# Designing a minibinder for a bacterial ACT domain

The binder covers the exposed edge of a β-sheet on its target, a bacterial ACT domain-containing protein, along with a short helix and nearby loops. It has 64 residues, and its first strand pairs with that edge while its helix lies alongside.

Target sequence: MKPTLTILPQSYKISRLSPNQQIPFHLLDHSLMSITRSKNEISIICKSSIPIISEKSSSNWACIEIEGPLDLSLIGVLSKILNIIANEQVSILTTSTYNTDYIFVKSKELPKVKLSLLESGYTFK

Starting binder: DLDLSPELQKILEQVFEFLASGKIKAKNVPAKLTFEDENGDILVLYIKKKGKKWEIRPQLIKAN

Computed backbone of the complex, before any changes:
């Protein structure tokens, strides 16, 4: 069973902050939001429109939403889609929320990624 | 329930305090927060707000 996919209308970015900064919890007022603190950085994926003071940022990411909610016990839904996209030799970011997974590709790569997914039998809303 | 290091326990308490503060105005705020401690243990929080209630699904990934 192949889920329906949606290309979200906003552009997204990934930003790197110093690991010593306070975790910017106020950003949780925005959806979609991923904040990760590791030993070496705080990494944030969010809409490009959200202002963040960062050491480094990569913008112009398009987002493909897998229509949810997905049961988190389901095996292989994300990995099947990622394998198709990987054949296009493009950079991929992912994040998850409570309900589903989100896949990010550079906006310039979106047309060929969408075509590959269509050719593999996926549908888009 | 989770066997959290002192560092991760402090972070979890900070997250709960912030979520309880009422400062977040958005409806349906799906978010993922991920925190690694000094031992390499990783706390993942999947967070959803529906109305005034928070739904939080914590996951601990042990380094070994």

All structures and changes in binding here are computed, and none is confirmed by measurement. Each mutant is made from, and compared with, the current lead, initially the starting binder.

## 1. Ile11→Val, Pro30→Phe and Leu33→Arg

What would you expect from Ile11→Val in the binder's helix, with Pro30→Phe and Leu33→Arg in its first strand? Expect much weaker predicted binding, with no reliable placement on the target. In the lead, Leu33 rests against the target's Leu28 and Ile35. A charge probably suits that greasy patch poorly, though the other mutations may contribute.

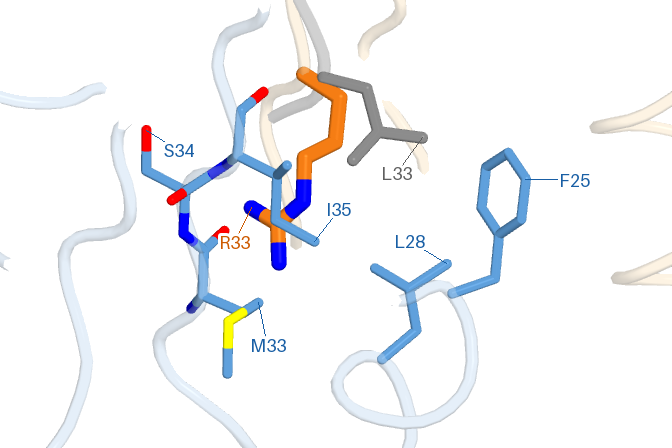
Leu33→Arg, overlaid on the lead's pose near target Phe25, Leu28 and Ile35, with the old side chain gray, the new one orange and target residues blue. Only one of the repeated predictions is pictured each time, with dashes for its possible hydrogen bonds; the text follows the consensus of the predictions, so the two can differ.

## 2. Lys32→Ile

Is binding increased, decreased or unchanged by Lys32→Ile in the first strand? It is predicted to be about unchanged, so the lead stays. Isoleucine loses lysine's contact with target Ser96 but keeps the backbone hydrogen bonds to target Met33 and Ile35. Strand pairing uses main-chain atoms, which may explain the tolerance.

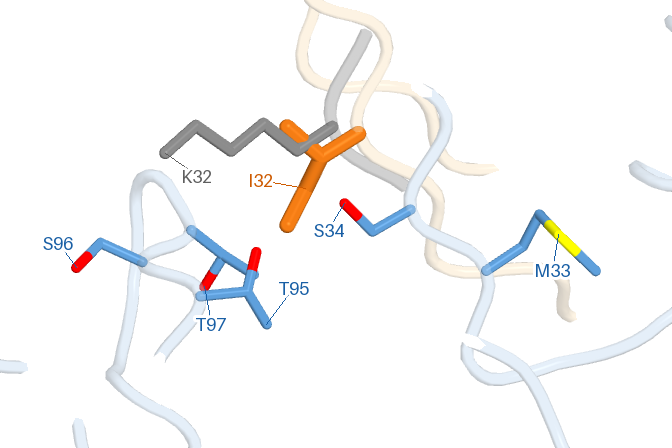
Lys32→Ile beside target Met33, Ser34 and Ser96.

## 3. Phe18→Ser, Pro30→Lys and Lys32→Tyr

Does Phe18→Ser in the helix, with Pro30→Lys and Lys32→Tyr in the first strand, improve recognition? No, predicted recognition worsens sharply, and the model cannot settle on a complex. The lead's Phe18 lies against target Phe25 and His26. Serine is too small to replace that ring, a plausible but unisolated cause.

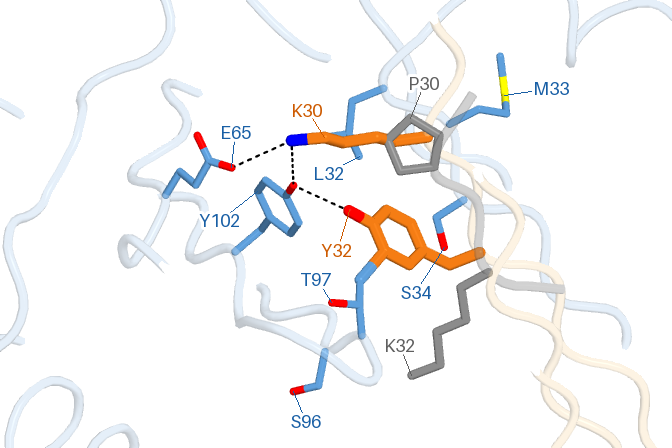
Lys32→Tyr and Pro30→Lys near target Met33, Glu65 and Thr97.

## 4. Thr34→Pro

How would you characterise Thr34→Pro in the first strand? Predicted binding is badly impaired, and no dependable pose emerges. Thr34 touches target Thr36 and pairs through its backbone with target Ile35 and Arg37. Proline has no amide hydrogen to donate and fits strands poorly, so it probably breaks the pairing.

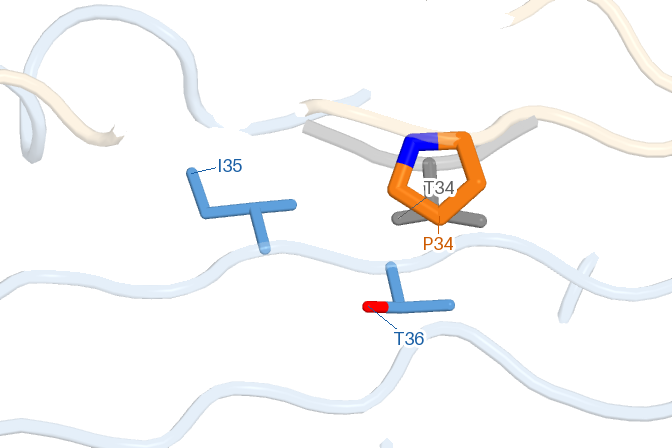
Thr34→Pro beside target Ile35 and Thr36.

## 5. Glu36→Gln

Is Glu36→Gln, further along that strand, worth making? Not for binding: little change is expected, and the lead stays. Glutamine gives up glutamate's contacts with target Lys39 but keeps the pairing with target Arg37 and adds a backbone hydrogen bond there. The negative charge seems dispensable.

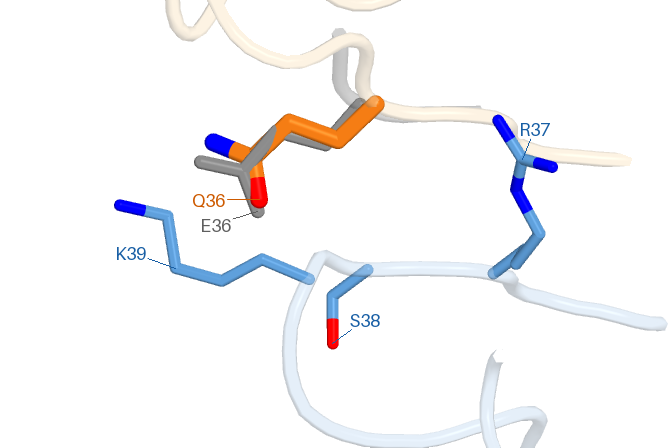
Glu36→Gln near target Arg37, Ser38 and Lys39.

## 6. Pro30→Arg, Lys32→Gln and Lys62→Pro

Does a mutant with Pro30→Arg and Lys32→Gln in the first strand, plus Lys62→Pro in the tail, bind more tightly than the current lead? Yes, it is predicted to bind far more tightly, and all three mutations carry forward.

Pro30 simply rested on target Ser31 and Thr97. Arginine keeps the Thr97 contact, forms a salt bridge with target Glu65 and hydrogen-bonds to target Thr100. Gln32 preserves the strand pairing and adds hydrogen bonds to target Thr95 and the backbone of Ser96. Position 62 has no lasting contact before or after. The new polar partnerships plausibly explain the gain, but no mutation can be credited alone.

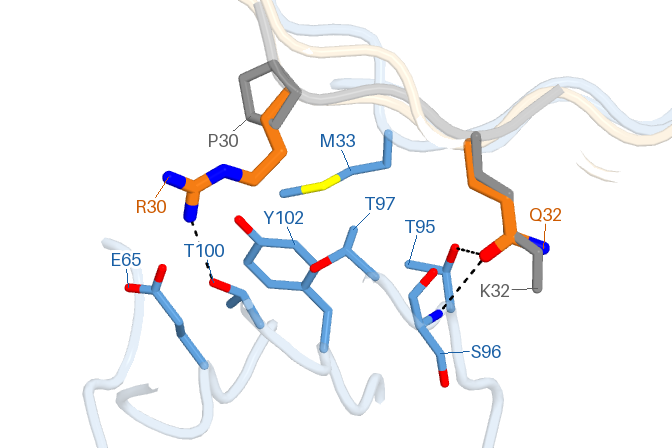
Lys32→Gln and Pro30→Arg near target Glu65, Thr95, Ser96 and Thr100.

## 7. Ala26→Asn, Val29→Phe and Ala31→Glu

What would you expect from Ala26→Asn in the loop before the first strand, with Val29→Phe and Ala31→Glu in the strand itself? Expect far weaker predicted binding and no trustworthy pose. The original residues touch target Asp29, Leu28 and Leu32, respectively. Every replacement is larger, so crowding is a possible cause.

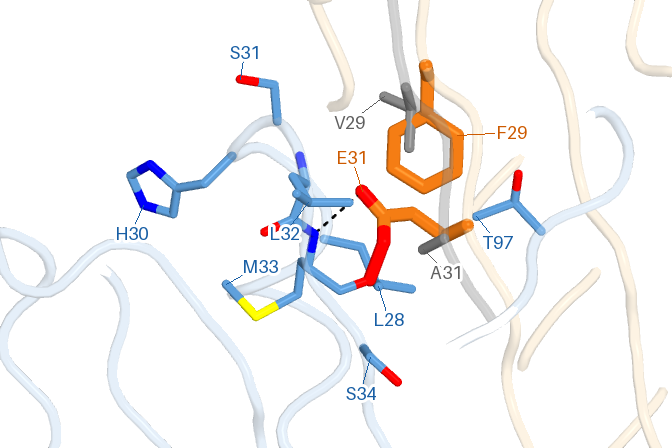
Ala31→Glu and Val29→Phe near target Leu28, Leu32 and Met33.

## 8. Gln32→Asn, Phe35→Asp and Arg57→Trp

How would you classify Gln32→Asn and Phe35→Asp in the first strand, with Arg57→Trp in the third? Predicted binding is greatly decreased, with no convincing complex. The shorter asparagine may not reach target Thr95, and aspartate replaces a ring that covered the target's nonpolar Ile23. Arg57 lay against target Tyr98. Any of the three could be responsible.

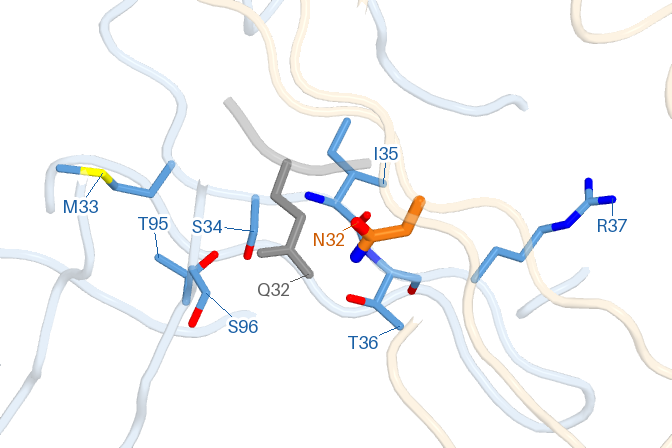
Gln32→Asn, overlaid on the lead's pose near target Met33, Thr95 and Ser96.

## 9. Ile24→Tyr

Does Ile24→Tyr, in the loop after the helix, improve recognition? No, recognition is predicted to be much worse. Like isoleucine, tyrosine touches target Leu28 and Asp29, and the binder's Arg30 even gains backbone pairing with target Met33. The contacts do not explain the loss.

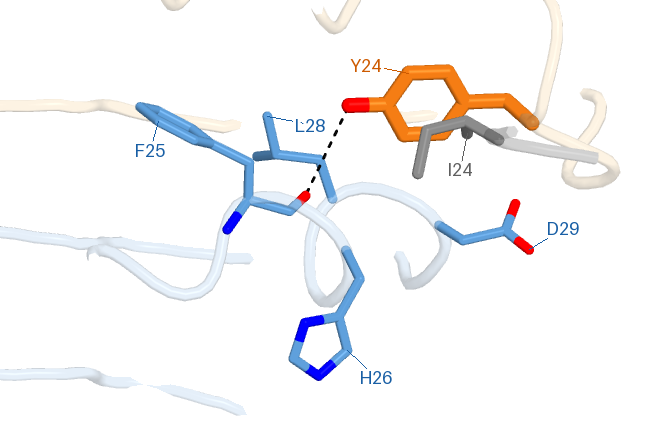
Ile24→Tyr near target His26, Leu28 and Asp29.

## 10. Lys25→Phe, Leu33→Arg and Asp37→Asn

How would you characterise Lys25→Phe in that loop, with Leu33→Arg and Asp37→Asn in the first strand? Computed binding is severely impaired, and the binder's position becomes uncertain. Lys25 bonds to target Asp29 through its backbone, and Asp37 only grazes target Lys39. Leu33, now against target Phe25 and Ile35, is the likeliest culprit, although arginine again arrives with other mutations.

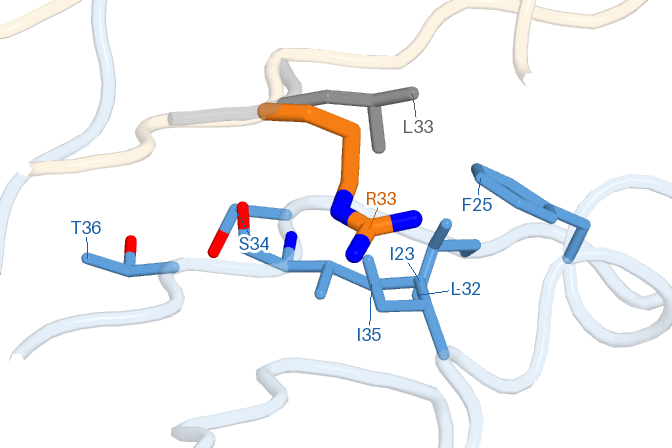
Leu33→Arg, overlaid on the lead's pose near target Ile23, Phe25 and Ile35.

## 11. Asp1→Ser

Is Asp1→Ser, at the binder's N-terminus, worth making? Probably, yes. A large gain is predicted, and this mutant becomes the current lead.

Neither residue makes steady contact with the target. Elsewhere, binder Arg30 gains backbone hydrogen bonds to target Ser31 and Met33, and binder Ala31 shifts from target Leu32 to Met33, while contacts with target Leu28 and Tyr98 thin out. Longer strand pairing could help, but the contacts do not show how so distant a mutation brings it about.

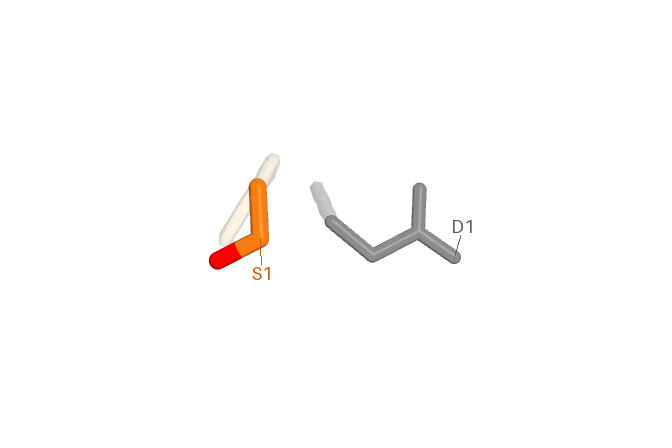
Asp1→Ser, with no target residue close enough to be drawn.

## 12. Glu36→Asp

With Glu36→Asp in the first strand, does the binder hold more tightly than the current lead? No, predicted binding is far weaker. Aspartate keeps the hydrogen bonds to target Arg37 and Lys39 but leans on Ser38 instead of Lys39, and binder Arg30 loses its new backbone bonds. Since glutamine was tolerated in an earlier lead, length may matter more here than charge.

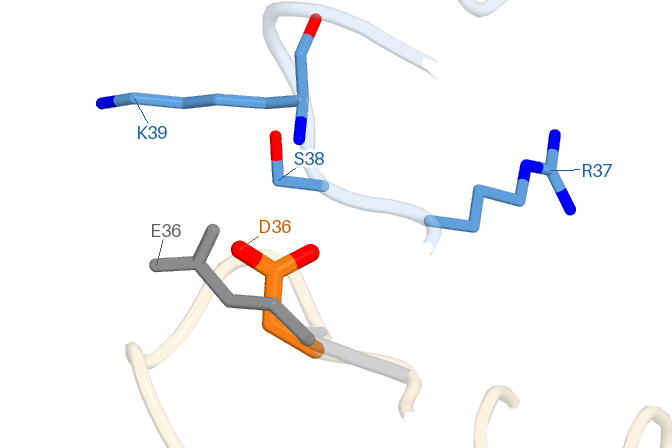
Glu36→Asp near target Arg37, Ser38 and Lys39.

## 13. Glu7→Ser, Ala31→Ile and Glu36→Asp

What would you expect from Glu7→Ser in the helix, with Ala31→Ile and Glu36→Asp in the first strand? Expect a steep fall in predicted binding, without a credible pose. Serine cannot form Glu7's salt bridge with target Arg37, and isoleucine adds bulk beside target Met33. Asp36 was already costly alone, so the others' share is unclear.

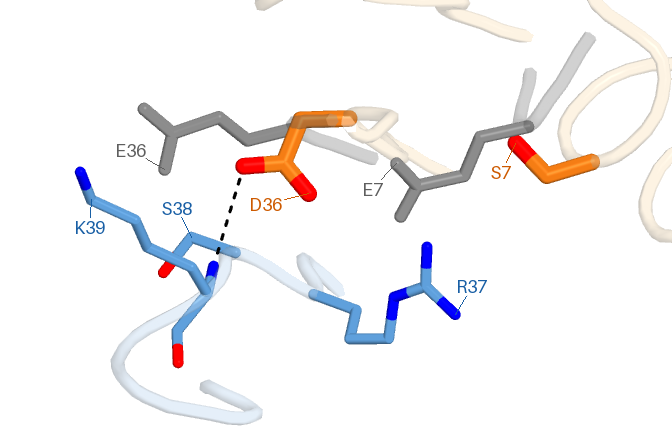
Glu36→Asp and Glu7→Ser near target Arg37, Ser38 and Lys39.

## 14. Thr34→His

Is binding increased, decreased or unchanged by Thr34→His in the first strand? It is predicted to decrease greatly, with no reliable docking. Unlike proline, histidine can still donate a backbone hydrogen bond, so the side chain probably matters too. Threonine is compact and favors strands, whereas a ring may fit poorly against target Thr36.

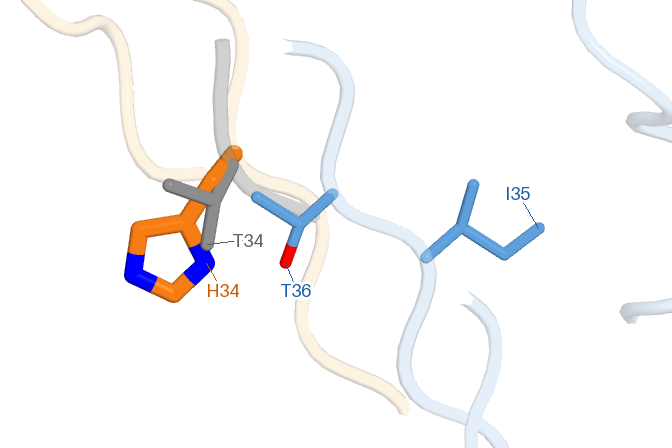
Thr34→His beside target Ile35 and Thr36.

## 15. Val29→Ala, Thr34→Phe and Arg57→Leu

Do Val29→Ala and Thr34→Phe in the first strand, with Arg57→Leu in the third, improve recognition? No, modelled recognition is much worse, and no clear pose results. Val29 only brushes the target, but leucine cannot make Arg57's hydrogen bond to the backbone of target Tyr98. Another ring at position 34 is also suspect, given the histidine result.

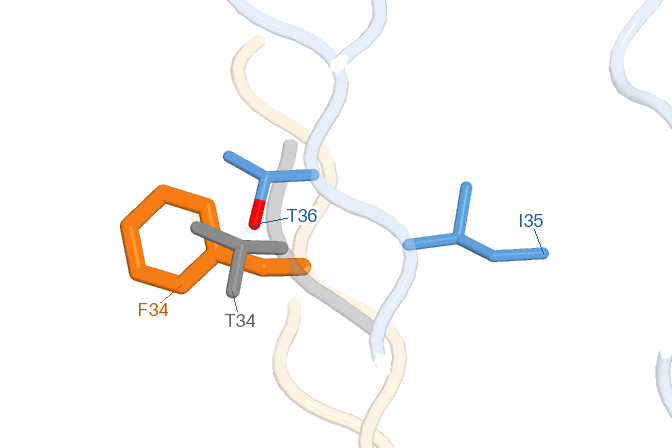
Thr34→Phe beside target Ile35 and Thr36.

## 16. Gln32→Met, Glu36→Ser and Gly40→Ala

How would you characterise Gln32→Met and Glu36→Ser in the first strand, with Gly40→Ala in the second? Predicted binding is heavily impaired. Strand pairing survives at positions 32 and 36, but methionine loses the hydrogen bonds to target Thr95 and Ser96, and serine loses hold of target Lys39, which Gly40 had only skimmed. Binder Arg57 also loses its hydrogen bond to target Tyr98. Backbone pairing alone seems insufficient.

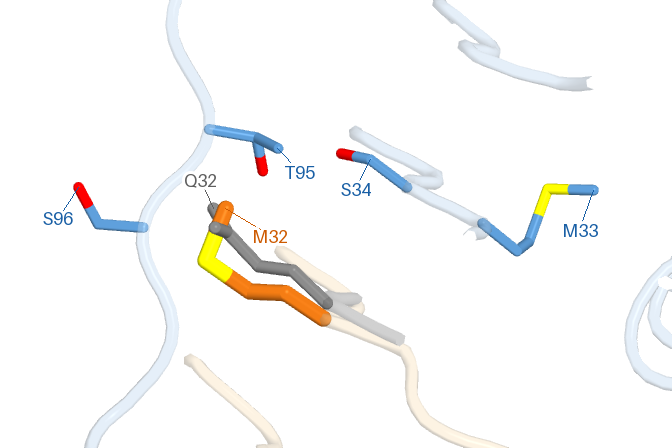
Gln32→Met near target Met33, Thr95 and Ser96.

## 17. Ala26→Gly, Leu33→Val and Ile47→Asn

Is it worth combining Ala26→Gly in the loop, Leu33→Val in the first strand and Ile47→Asn in the second? Probably not: predicted binding drops sharply, leaving no well-defined complex. Glycine may loosen the loop over target Asp29, and valine may underfill the space among target Phe25, Leu28 and Ile35. Ile47 hardly meets the target, so asparagine could instead disturb the binder's fold. These effects cannot be separated.

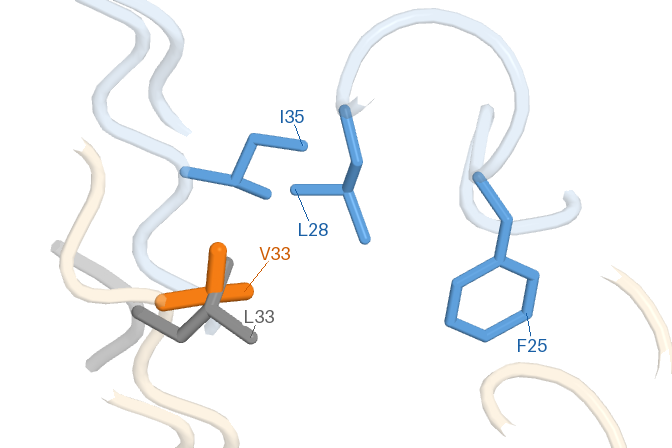
Leu33→Val near target Phe25, Leu28 and Ile35.

## What this target wants from a binder

The best design is mutant 11, carrying Asp1→Ser, Pro30→Arg, Lys32→Gln and Lys62→Pro. It is predicted to bind far better than the starting binder, with a confidently modelled interface.

Final binder: SLDLSPELQKILEQVFEFLASGKIKAKNVRAQLTFEDENGDILVLYIKKKGKKWEIRPQLIPAN

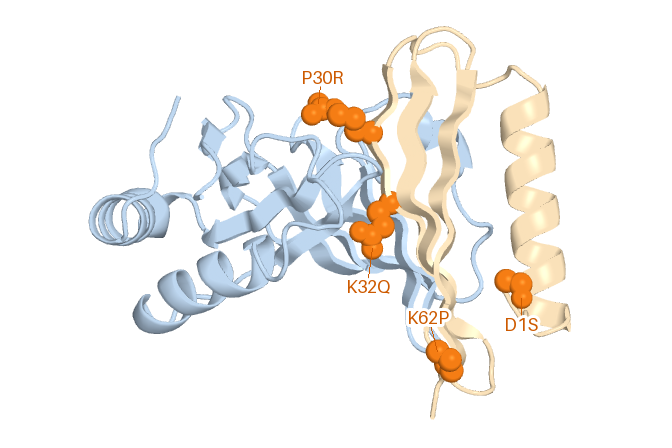
The final complex, with the target pale blue, the binder pale orange and side chains that differ from the start as orange spheres.

The predictions favor an unbroken strand at binder positions 30 to 36, paired with target Met33, Ile35 and Arg37. Along it, they favor arginine at 30, reaching target Glu65 and, in the final model, Tyr102; glutamine at 32, bonding to target Thr95 and Ser96; compact threonine at 34; and a side chain of glutamate's length at 36. Serine at position 1 is also favored, for unclear reasons.

Binder Val15, Phe18, Ile24, Leu33 and Phe35 supply nonpolar cover for target Ile23, Phe25, Leu28 and Ile35. At the margins, binder Glu7 pairs with target Arg37, the loop backbone holds target Asp29, and binder Arg57 meets target Tyr98. Most of these were changed only in combination, if at all, so their individual importance is less certain.

Single mutants argue against proline or histidine at binder position 34, aspartate at 36 and tyrosine at 24. More tentatively, the predictions favor avoiding charged or smaller replacements for Leu33, Phe18 and Phe35, and keeping position 31 small.